Reshaping a minibinder against a DUF306 domain

The surface this binder covered was a patch of strands and neighbouring loops on a DUF306 domain-containing protein. Aromatic side chains lay on the strands, with arginines and acidic residues around them. The binder, a helical protein of 85 residues, rested its second and third helices across this patch. All the structures here were computed, and every verdict on binding came from calculation rather than experiment.

Target sequence: MKPSLALFASAALILGGCASQETTLETEQAYQVDWVGAQPTMDYSHISLTFDGQGRAFGNGGCNHWFASYTLQDDLLQFGAIGSTRRLCAAEIMEQERRFLALLQSVQHWDISPSDELRLWPAEGKPLRLVPEHD

Starting binder sequence: PPLPPAEQERVARIMVRFRARMEELIAREEEAMRAAGGGDSEADQNELDDRIFAKGMALYRQFANANGPPASEALLPLFGEILNQ

Co-folded model of the target and the binder:
Amino acid sequence: MKPSLALFASAALILGGCASQETTLETEQAYQVDWVGAQPTMDYSHISLTFDGQGRAFGNGGCNHWFASYTLQDDLLQFGAIGSTRRLCAAEIMEQERRFLALLQSVQHWDISPSDELRLWPAEGKPLRLVPEHD
Amino acid sequence: PPLPPAEQERVARIMVRFRARMEELIAREEEAMRAAGGGDSEADQNELDDRIFAKGMALYRQFANANGPPASEALLPLFGEILNQ
């Protein structure tokens, strides 16, 4: 009678995956917006966003300051009605600002790209793409 | 739905206090700009607006954090109104 006891020690390779600590939505961090959907931001403009961690977001839309409430649960992100100042700038800056604020108002979720960009996604179409502002 | 009368009065007092603080802030920044000899150019007005926004946002967040809803919800459109007056 043949011995049938094959001991398969399955080494469960427990790669202790440290939870990624380098890639999440950061509060009290100014982000610069590098893409508004399919279009990169103009080199001489500055679009920014900061989350305060307390349900308020704010920044610059290229010309005007903007601010809104937000809600954040896991990857779900929604902005309330967006307020802004009413300064007039060059038409192309104002058009970029309008597209930015419109896209921002339509955001429904966020993620982190493979290249560590923060992405804010509408229901359909291309996202806002942001990187942290550093020196 | 309408708030209870006592809560309406609490929110109104908070809004009055916030407006007063914002008006003082704006006046101080305007005076500081004048005292430095500026205020007439587009660049000076943009700098003044930037300083008012930065300090005003900090003040708004302080009031919103201290009071919570419904006051924090009422303060946001008031902040926008004050910035654009």
């Amino acid at each position: 009678m043949k011995p049938s006891l094959a001991l398969f020690a399955s080494a469960a390779l427990i790669l202790g995956g440290c939870a990624s600590q380098e890639t999440t939505l950061e509060t009290e961090q100014a982000y610069q917006v590098d893409w508004v959907g399919a279009q990169p931001t103009m080199d001489y403009s500055h679009i920014s966003l900061t989350f305060d961690g307390q349900g308020r977001a704010f920044g610059n839309g290229g010309c005007n300051h903007w601010f809104a409430s937000y809600t954040l649960q896991d990857d779900l992100l929604q902005f309330g009605a967006i307020g802004s100042t009413r300064r007039l700038c060059a038409a192309e800056i104002m058009e970029q600002e309008r597209r930015f604020l419109a896209l921002l108002q339509s955001v429904q979720h966020w993620d982190i790209s493979p290249s560590d960009e923060l992405r804010l996604w509408p229901a359909e179409g291309k996202p806002l793409r942001l990187v942290p502002e550093h020196d | 739905p309408p708030l209870p009368p006592a809560e309406q009065e609490r929110v109104a007092r908070i809004m009055v206090r916030f407006r007063a603080r914002m008006e003082e802030l704006i006046a101080r920044e305007e005076e500081a700009m004048r005292a430095a000899g500026g205020g007439d150019s587009e660049a000076d007005q943009n700098e003044l607006d930037d300083r008012i926004f930065a300090k005003g946002m900090a003040l708004y967040r302080q009031f919103a954090n201290a009071n919570g809803p419904p006051a924090s919800e009422a303060l946001l459109p008031l902040f926008g109104e004050i910035l654009n007056q």

In the starting model, the binder's Phe53, Met57, Leu76, Phe79 and Leu83 formed a hydrophobic layer over the region of target Phe58 and Phe67, flanked by polar contacts. A script chose the mutations, and each mutant was compared with the parent sequence, meaning the best design up to that point.

The first mutant was Arg61Tyr/Leu76Phe. In helix 2, the binder's Arg61 had formed salt bridges with target Glu28 and Asp52, while Leu76 in helix 3 lay against target Phe67, Ala68 and Ser69. The calculation strongly disfavored the pair and could not place the binder reliably. Tyrosine lacks the charge to pair with those acids, a plausible cause, though the bulkier Phe76 may have contributed.

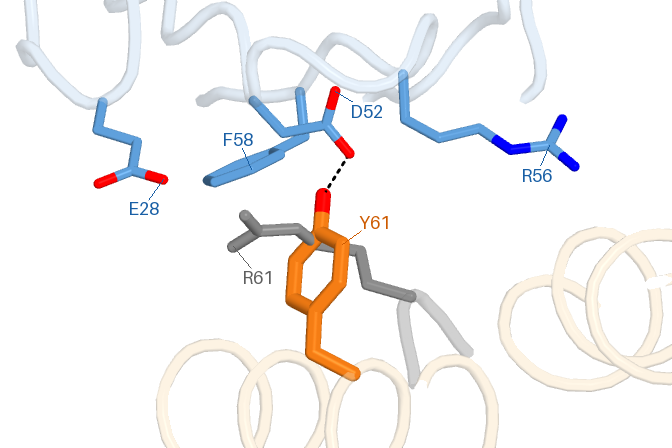
Arg61Tyr near target Glu28, Asp52, Arg56 and Phe58, with the old side chain in gray, the new one in orange and target residues in blue. Dashes in these pictures mark polar contacts in a single prediction; the text counts only contacts that most of the models share.

Asp50Gln/Asn65Tyr altered both ends of the interface along helix 2. The binder's Asp50 had a hydrogen bond to target His65 and a salt bridge to target Arg87, and its Asn65 had a hydrogen bond to target Arg56. Predicted affinity was essentially unchanged, and the parent stayed. Gln50 only grazed His65, and Tyr65 settled against target Gln54. The binder's Tyr60 and Arg61 made new contacts with Arg56, which perhaps offset the lost polar pairings.

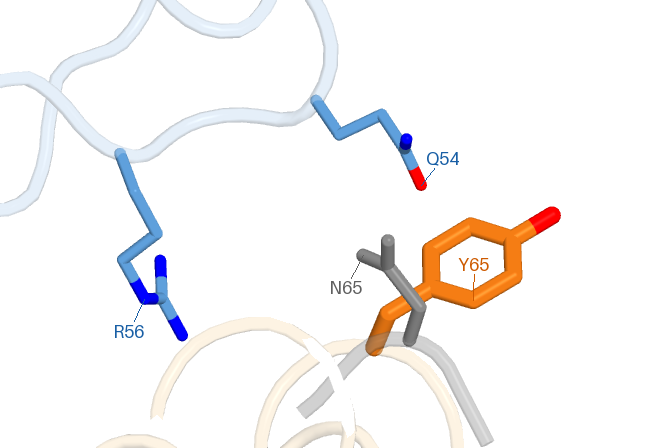
Asn65Tyr with target Gln54 and Arg56.

Arg61Asn/Asn84Glu combined a change at the binder's salt-bridging arginine with one at the end of helix 3. There, Asn84 had hydrogen-bonded to the backbone of target Ser84 and Arg86 and leaned on Thr85 and Arg86. The result was a large predicted loss, with no dependable binding mode. Asparagine is short and neutral, and glutamate cannot donate hydrogen bonds as an amide does, so either could have been responsible.

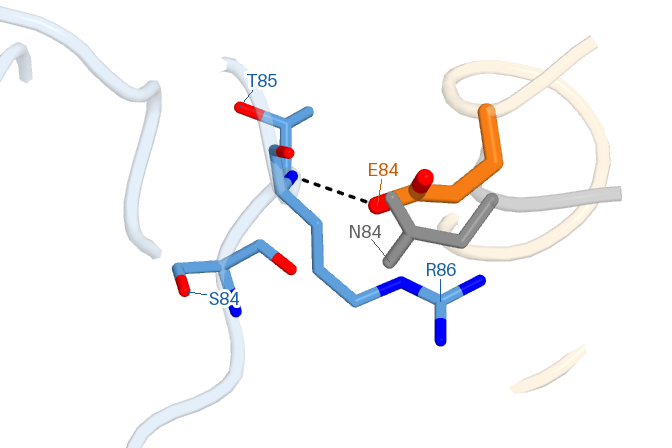
Asn84Glu beside target Ser84, Thr85 and Arg86.

In Arg61Val/Leu76Tyr, the binder positions facing target Glu28 and Asp52 and the Phe67 to Ser69 stretch changed together again. This mutant was much less likely to bind, by the model. The binder shifted, and Val61 had no lasting contact. Tyr76 lay against target Arg56, Phe67 and Ala68 and hydrogen-bonded to the Ala57 backbone, but binder Met57 left target Phe58 and binder Asn65 lost its bond to Arg56. The new contacts apparently did not make up for those given up.

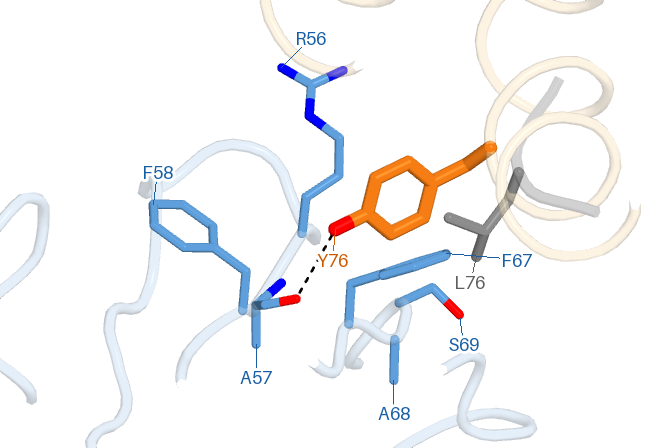
Leu76Tyr among target Arg56, Ala57, Phe58, Phe67, Ala68 and Ser69.

Arg61Lys/Asn84Ala put a different positive residue opposite target Glu28 and Asp52 and replaced the amide that bonded to the target's loop backbone. It was expected to reduce affinity sharply. The model found no convincing placement, leaving it unclear whether lysine was a poor substitute or the missing amide did the damage.

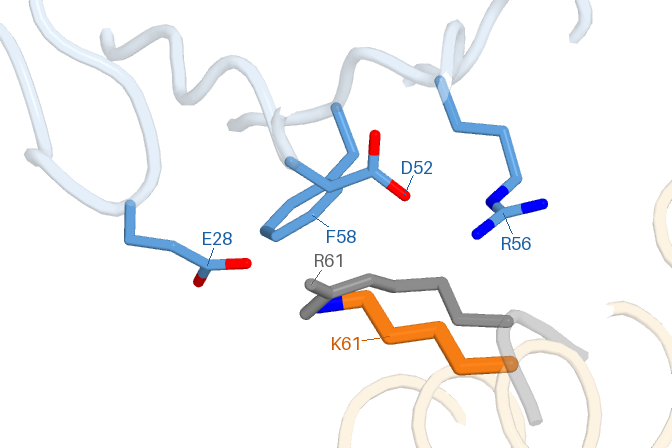
Arg61Lys with target Glu28, Asp52, Arg56 and Phe58.

Arg61Lys/Pro77Val made the same swap at the salt-bridging position, alongside a helix 3 proline that had no regular contact with the target. This too was expected to hurt badly. Lys61 merely brushed target Phe58 and paired with neither acid, while Val77 stayed out of the interface. That pointed toward position 61, where arginine's broad guanidinium group can probably span acids that lysine's compact tip cannot. An effect of Val77 on the helix could not be excluded.

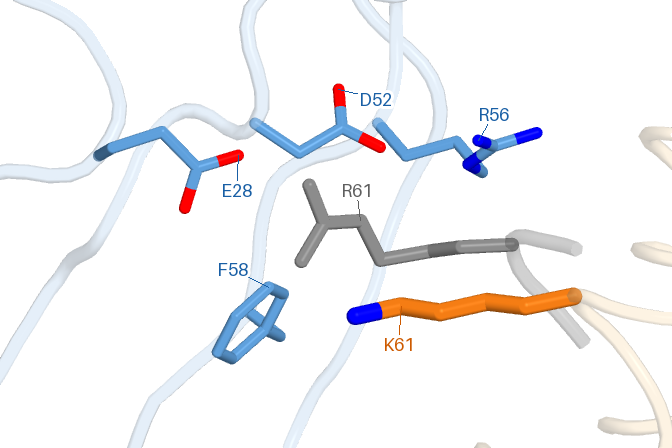
Arg61Lys shown against target Glu28, Asp52, Arg56 and Phe58.

Next came Asp49Glu/Asn65Asp, both in helix 2. The binder's Asp49 had formed a salt bridge with target Arg87, and its Asn65 a hydrogen bond with target Arg56. The pair was expected to enhance affinity and became the parent sequence. Glu49 kept the bridge and also reached target Thr85, which binder Leu83 stopped touching. Asp65 formed a salt bridge with Arg56, and binder Arg61 now lay against that arginine too. Extra reach and a complementary charge both made chemical sense, but their shares of the gain could not be separated.

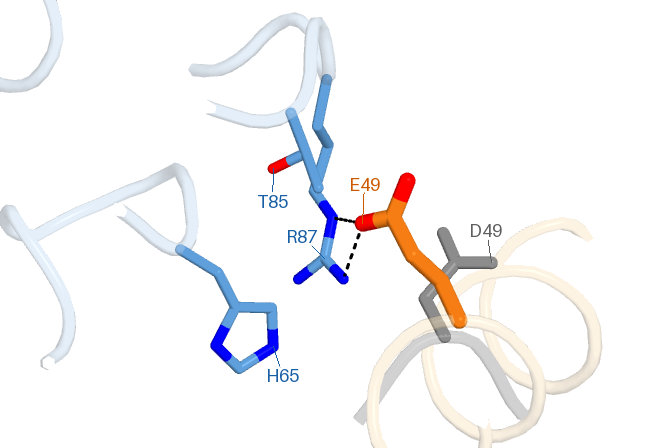
Asp49Glu with target His65, Thr85 and Arg87.

Glu49Asp/Arg61Lys was built on this new parent, in which Glu49 touched target Thr85 and Arg87, and Arg61 bridged target Glu28 and Asp52 close to the like-charged Arg56. A large predicted loss followed. Asp49 still paired with Arg87, and binder Leu83 returned to Thr85. Lys61 paired with Asp52 and lay against Arg56 and Phe58, but missed Glu28. Positive charge alone again seemed insufficient, although shortening residue 49 may have added to the cost.

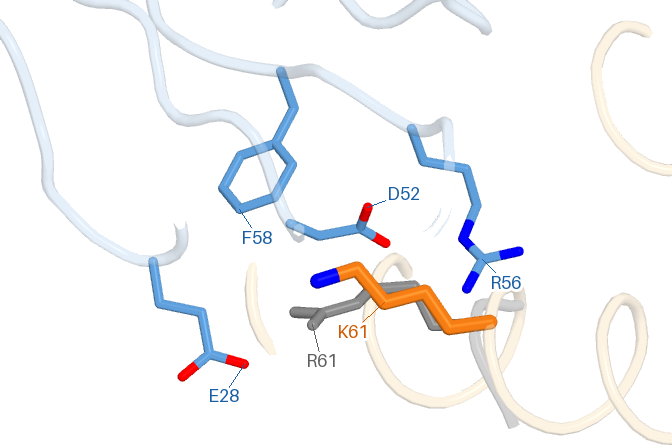
Arg61Lys in the setting of target Glu28, Asp52, Arg56 and Phe58.

Asn46Tyr/Ala64Trp introduced aromatic rings into helix 2. The binder's Asn46 had hydrogen-bonded to target Arg87 and rested against it, while Ala64 touched target Arg56. The model judged this mutant far less likely to bind. Tyr46 stayed against Arg87 without the hydrogen bonds, and Trp64 contacted target Gln54 and Arg56, bonding to the Gln54 backbone. Losing the polar hold on Arg87 may have outweighed the added surface, or tryptophan may have fitted awkwardly.

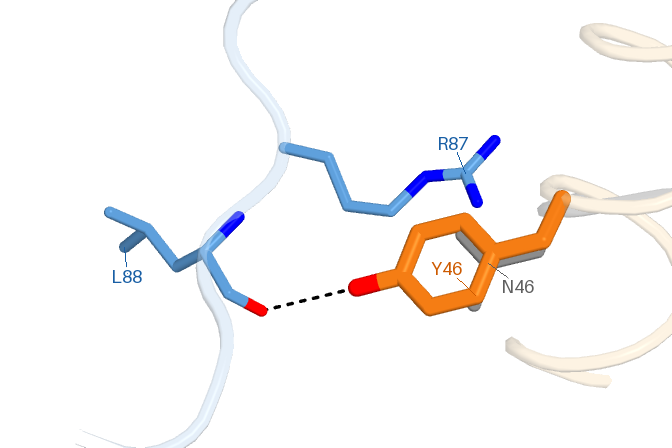
Asn46Tyr next to target Arg87 and Leu88.

Phe53Met/Arg61His changed the binder's ring that lay on target His65 and Phe67, together with the arginine paired to Glu28 and Asp52. It was heavily disfavored by the calculation, and no trustworthy complex emerged. Histidine is shorter than arginine and mostly neutral, and methionine lacks a flat face to offer aromatic neighbours, so both were plausible liabilities.

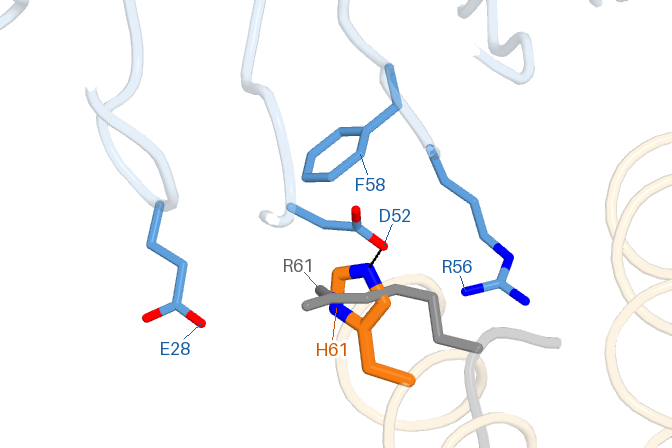
Arg61His with target Glu28, Asp52, Arg56 and Phe58.

Phe53Trp/Asn84Thr enlarged that same ring on target His65 and Phe67 and replaced the asparagine that, in this parent, bonded to the target's Ser84 backbone and touched Arg86. The expected drop in affinity was steep. Trp53 kept both neighbours and added a hydrogen bond to His65, while Thr84 touched Arg86 but lost the backbone bond. Binder Arg61 also ceased to lie against target Asp52 and Arg56, suggesting that a local change had disturbed the fit farther away.

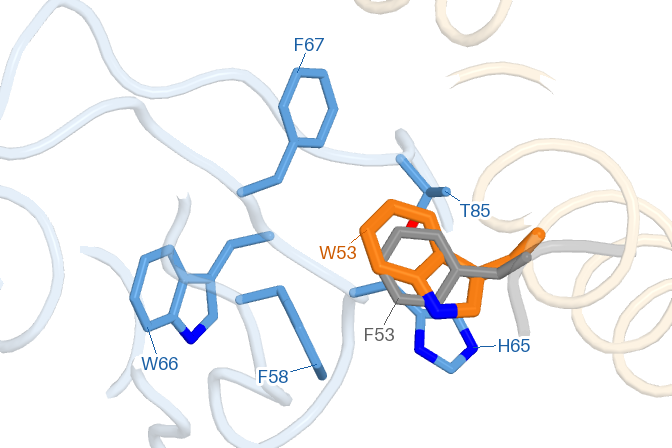
Phe53Trp among target Phe58, His65, Trp66, Phe67 and Thr85.

In Asp65Ala/Leu83Phe, the binder residues replaced were the salt-bridge partner of target Arg56 and a helix 3 leucine resting on target Phe67. The combination was expected to hurt considerably. Ala65 made no persistent contact, and Phe83 lay on target Thr85 instead of Phe67. Binder Arg61 moved off Arg56, and binder Asn84 lost its bond to the Ser84 backbone. Both ends of the interface seemed to have loosened.

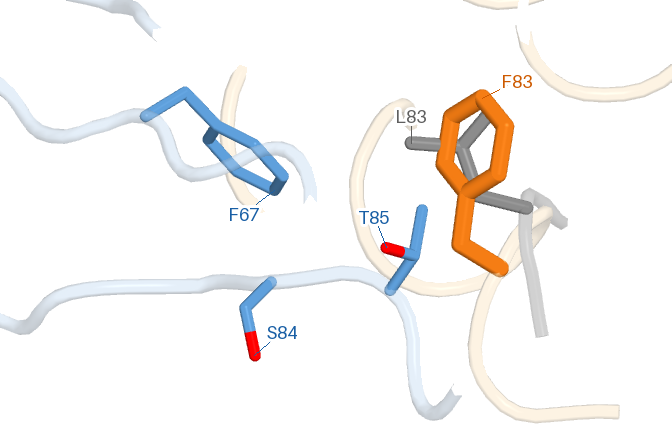
Leu83Phe with target Phe67, Ser84 and Thr85.

Glu49Phe/Leu83Phe placed phenylalanines where the binder's glutamate had met target Thr85 and Arg87 and its leucine had met target Phe67. This brought a large predicted loss, and the binder's position was uncertain. Phenylalanine cannot form the salt bridge, and the rings might have crowded each other near Thr85, though that remained a guess.

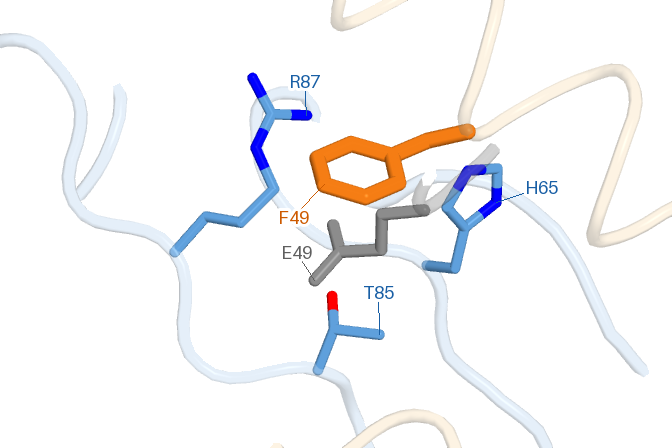
Glu49Phe near target His65, Thr85 and Arg87.

Met57Ser/Arg61Phe altered adjacent turns of helix 2. In the parent, Met57 lay across target Phe58 and Phe67, and Arg61 held Glu28 and Asp52. The calculation disfavored the mutant by a wide margin and settled on no reliable arrangement. Serine would probably leave the aromatic patch less covered, while phenylalanine would leave the acids without a partner.

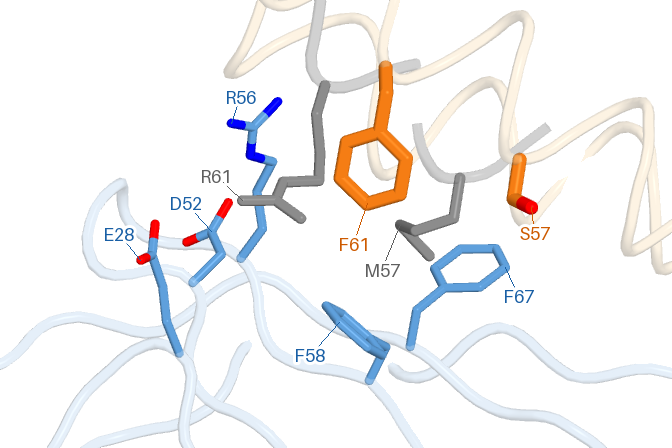
Met57Ser/Arg61Phe with target Glu28, Asp52, Arg56, Phe58 and Phe67.

Glu49His/Asp50Leu replaced the binder's neighbouring acids, which both paired with target Arg87 and also contacted Thr85 and His65, respectively. Binding became much less likely, by the model, which could not dock the mutant convincingly. The earlier Asp50Gln mutant had been tolerated with an acid still at 49, so removing all the negative charge here was a likely problem.

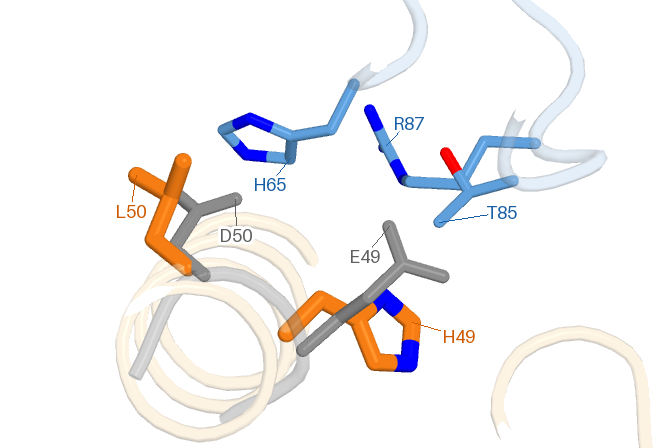
Glu49His/Asp50Leu with target His65, Thr85 and Arg87.

Pro70Ala/Leu76Met lay within helix 3. The binder's Pro70 had no sustained target contact, and Leu76 rested on target Phe67, Ala68 and Ser69. The outcome was a predicted gain, and this mutant became the parent sequence. Ala70 remained out of contact, and Met76 kept the leucine's neighbours. Binder Leu83 regained target Thr85, while binder Met57 left Phe67. These small changes did not clearly explain the gain, though flexible methionine may have fitted more comfortably, or alanine may have relaxed the helix.

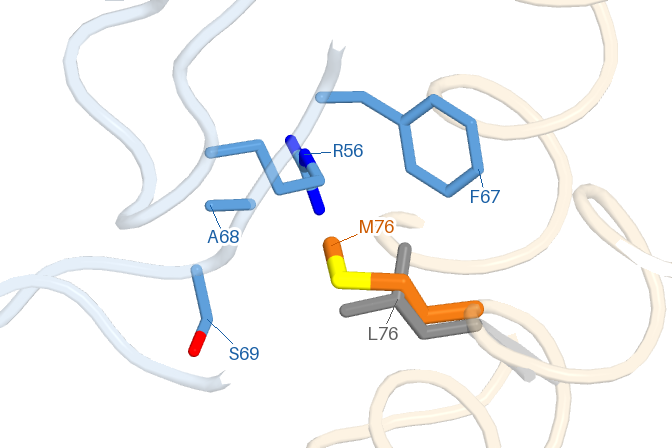
Leu76Met with target Arg56, Phe67, Ala68 and Ser69.

The best design overall therefore carried Asp49Glu/Asn65Asp/Pro70Ala/Leu76Met. Its interface was modelled with confidence, and the calculation favored it greatly over the starting binder.

Final binder sequence: PPLPPAEQERVARIMVRFRARMEELIAREEEAMRAAGGGDSEADQNELEDRIFAKGMALYRQFADANGPAASEALMPLFGEILNQ

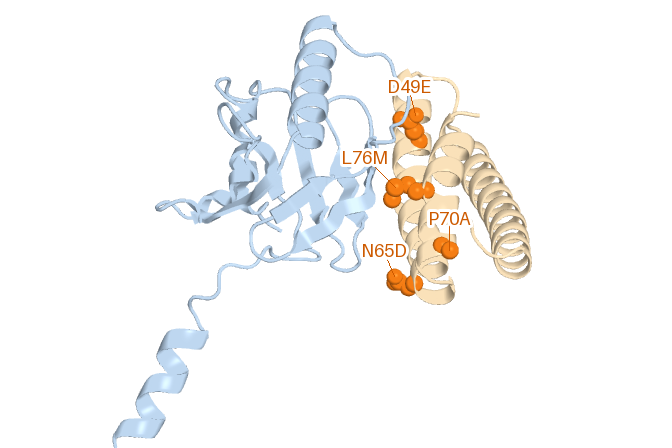
The final complex, with the target in pale blue, the binder in pale orange and side chains that differ from the start as orange spheres.

For this target, the predictions favored a hydrophobic centre with well-matched charges around it. The most consistent preference was for arginine at binder position 61, facing target Glu28 and Asp52. Every mutant that replaced it, even with lysine, was a large predicted loss, although each carried a second mutation. The target's arginines were best met by acids, with Glu49 and Asp50 at Arg87 and Asp65 at Arg56. The amides of binder Asn46 and Asn84 supplied hydrogen bonds to the loop running from target Ser84 to Arg87.

In the centre, the model favored the binder's Phe53, Met57, Met76, Phe79 and Leu83 over the area around target Phe58 and Phe67. What it argued against was stripping the negative charge from beside Arg87, giving up those amides, or adding bulk, since mutants with new or larger rings at binder positions 46, 49, 53, 64, 76 or 83 all fared poorly. Because the mutations came in pairs, these were patterns in the predictions rather than isolated effects.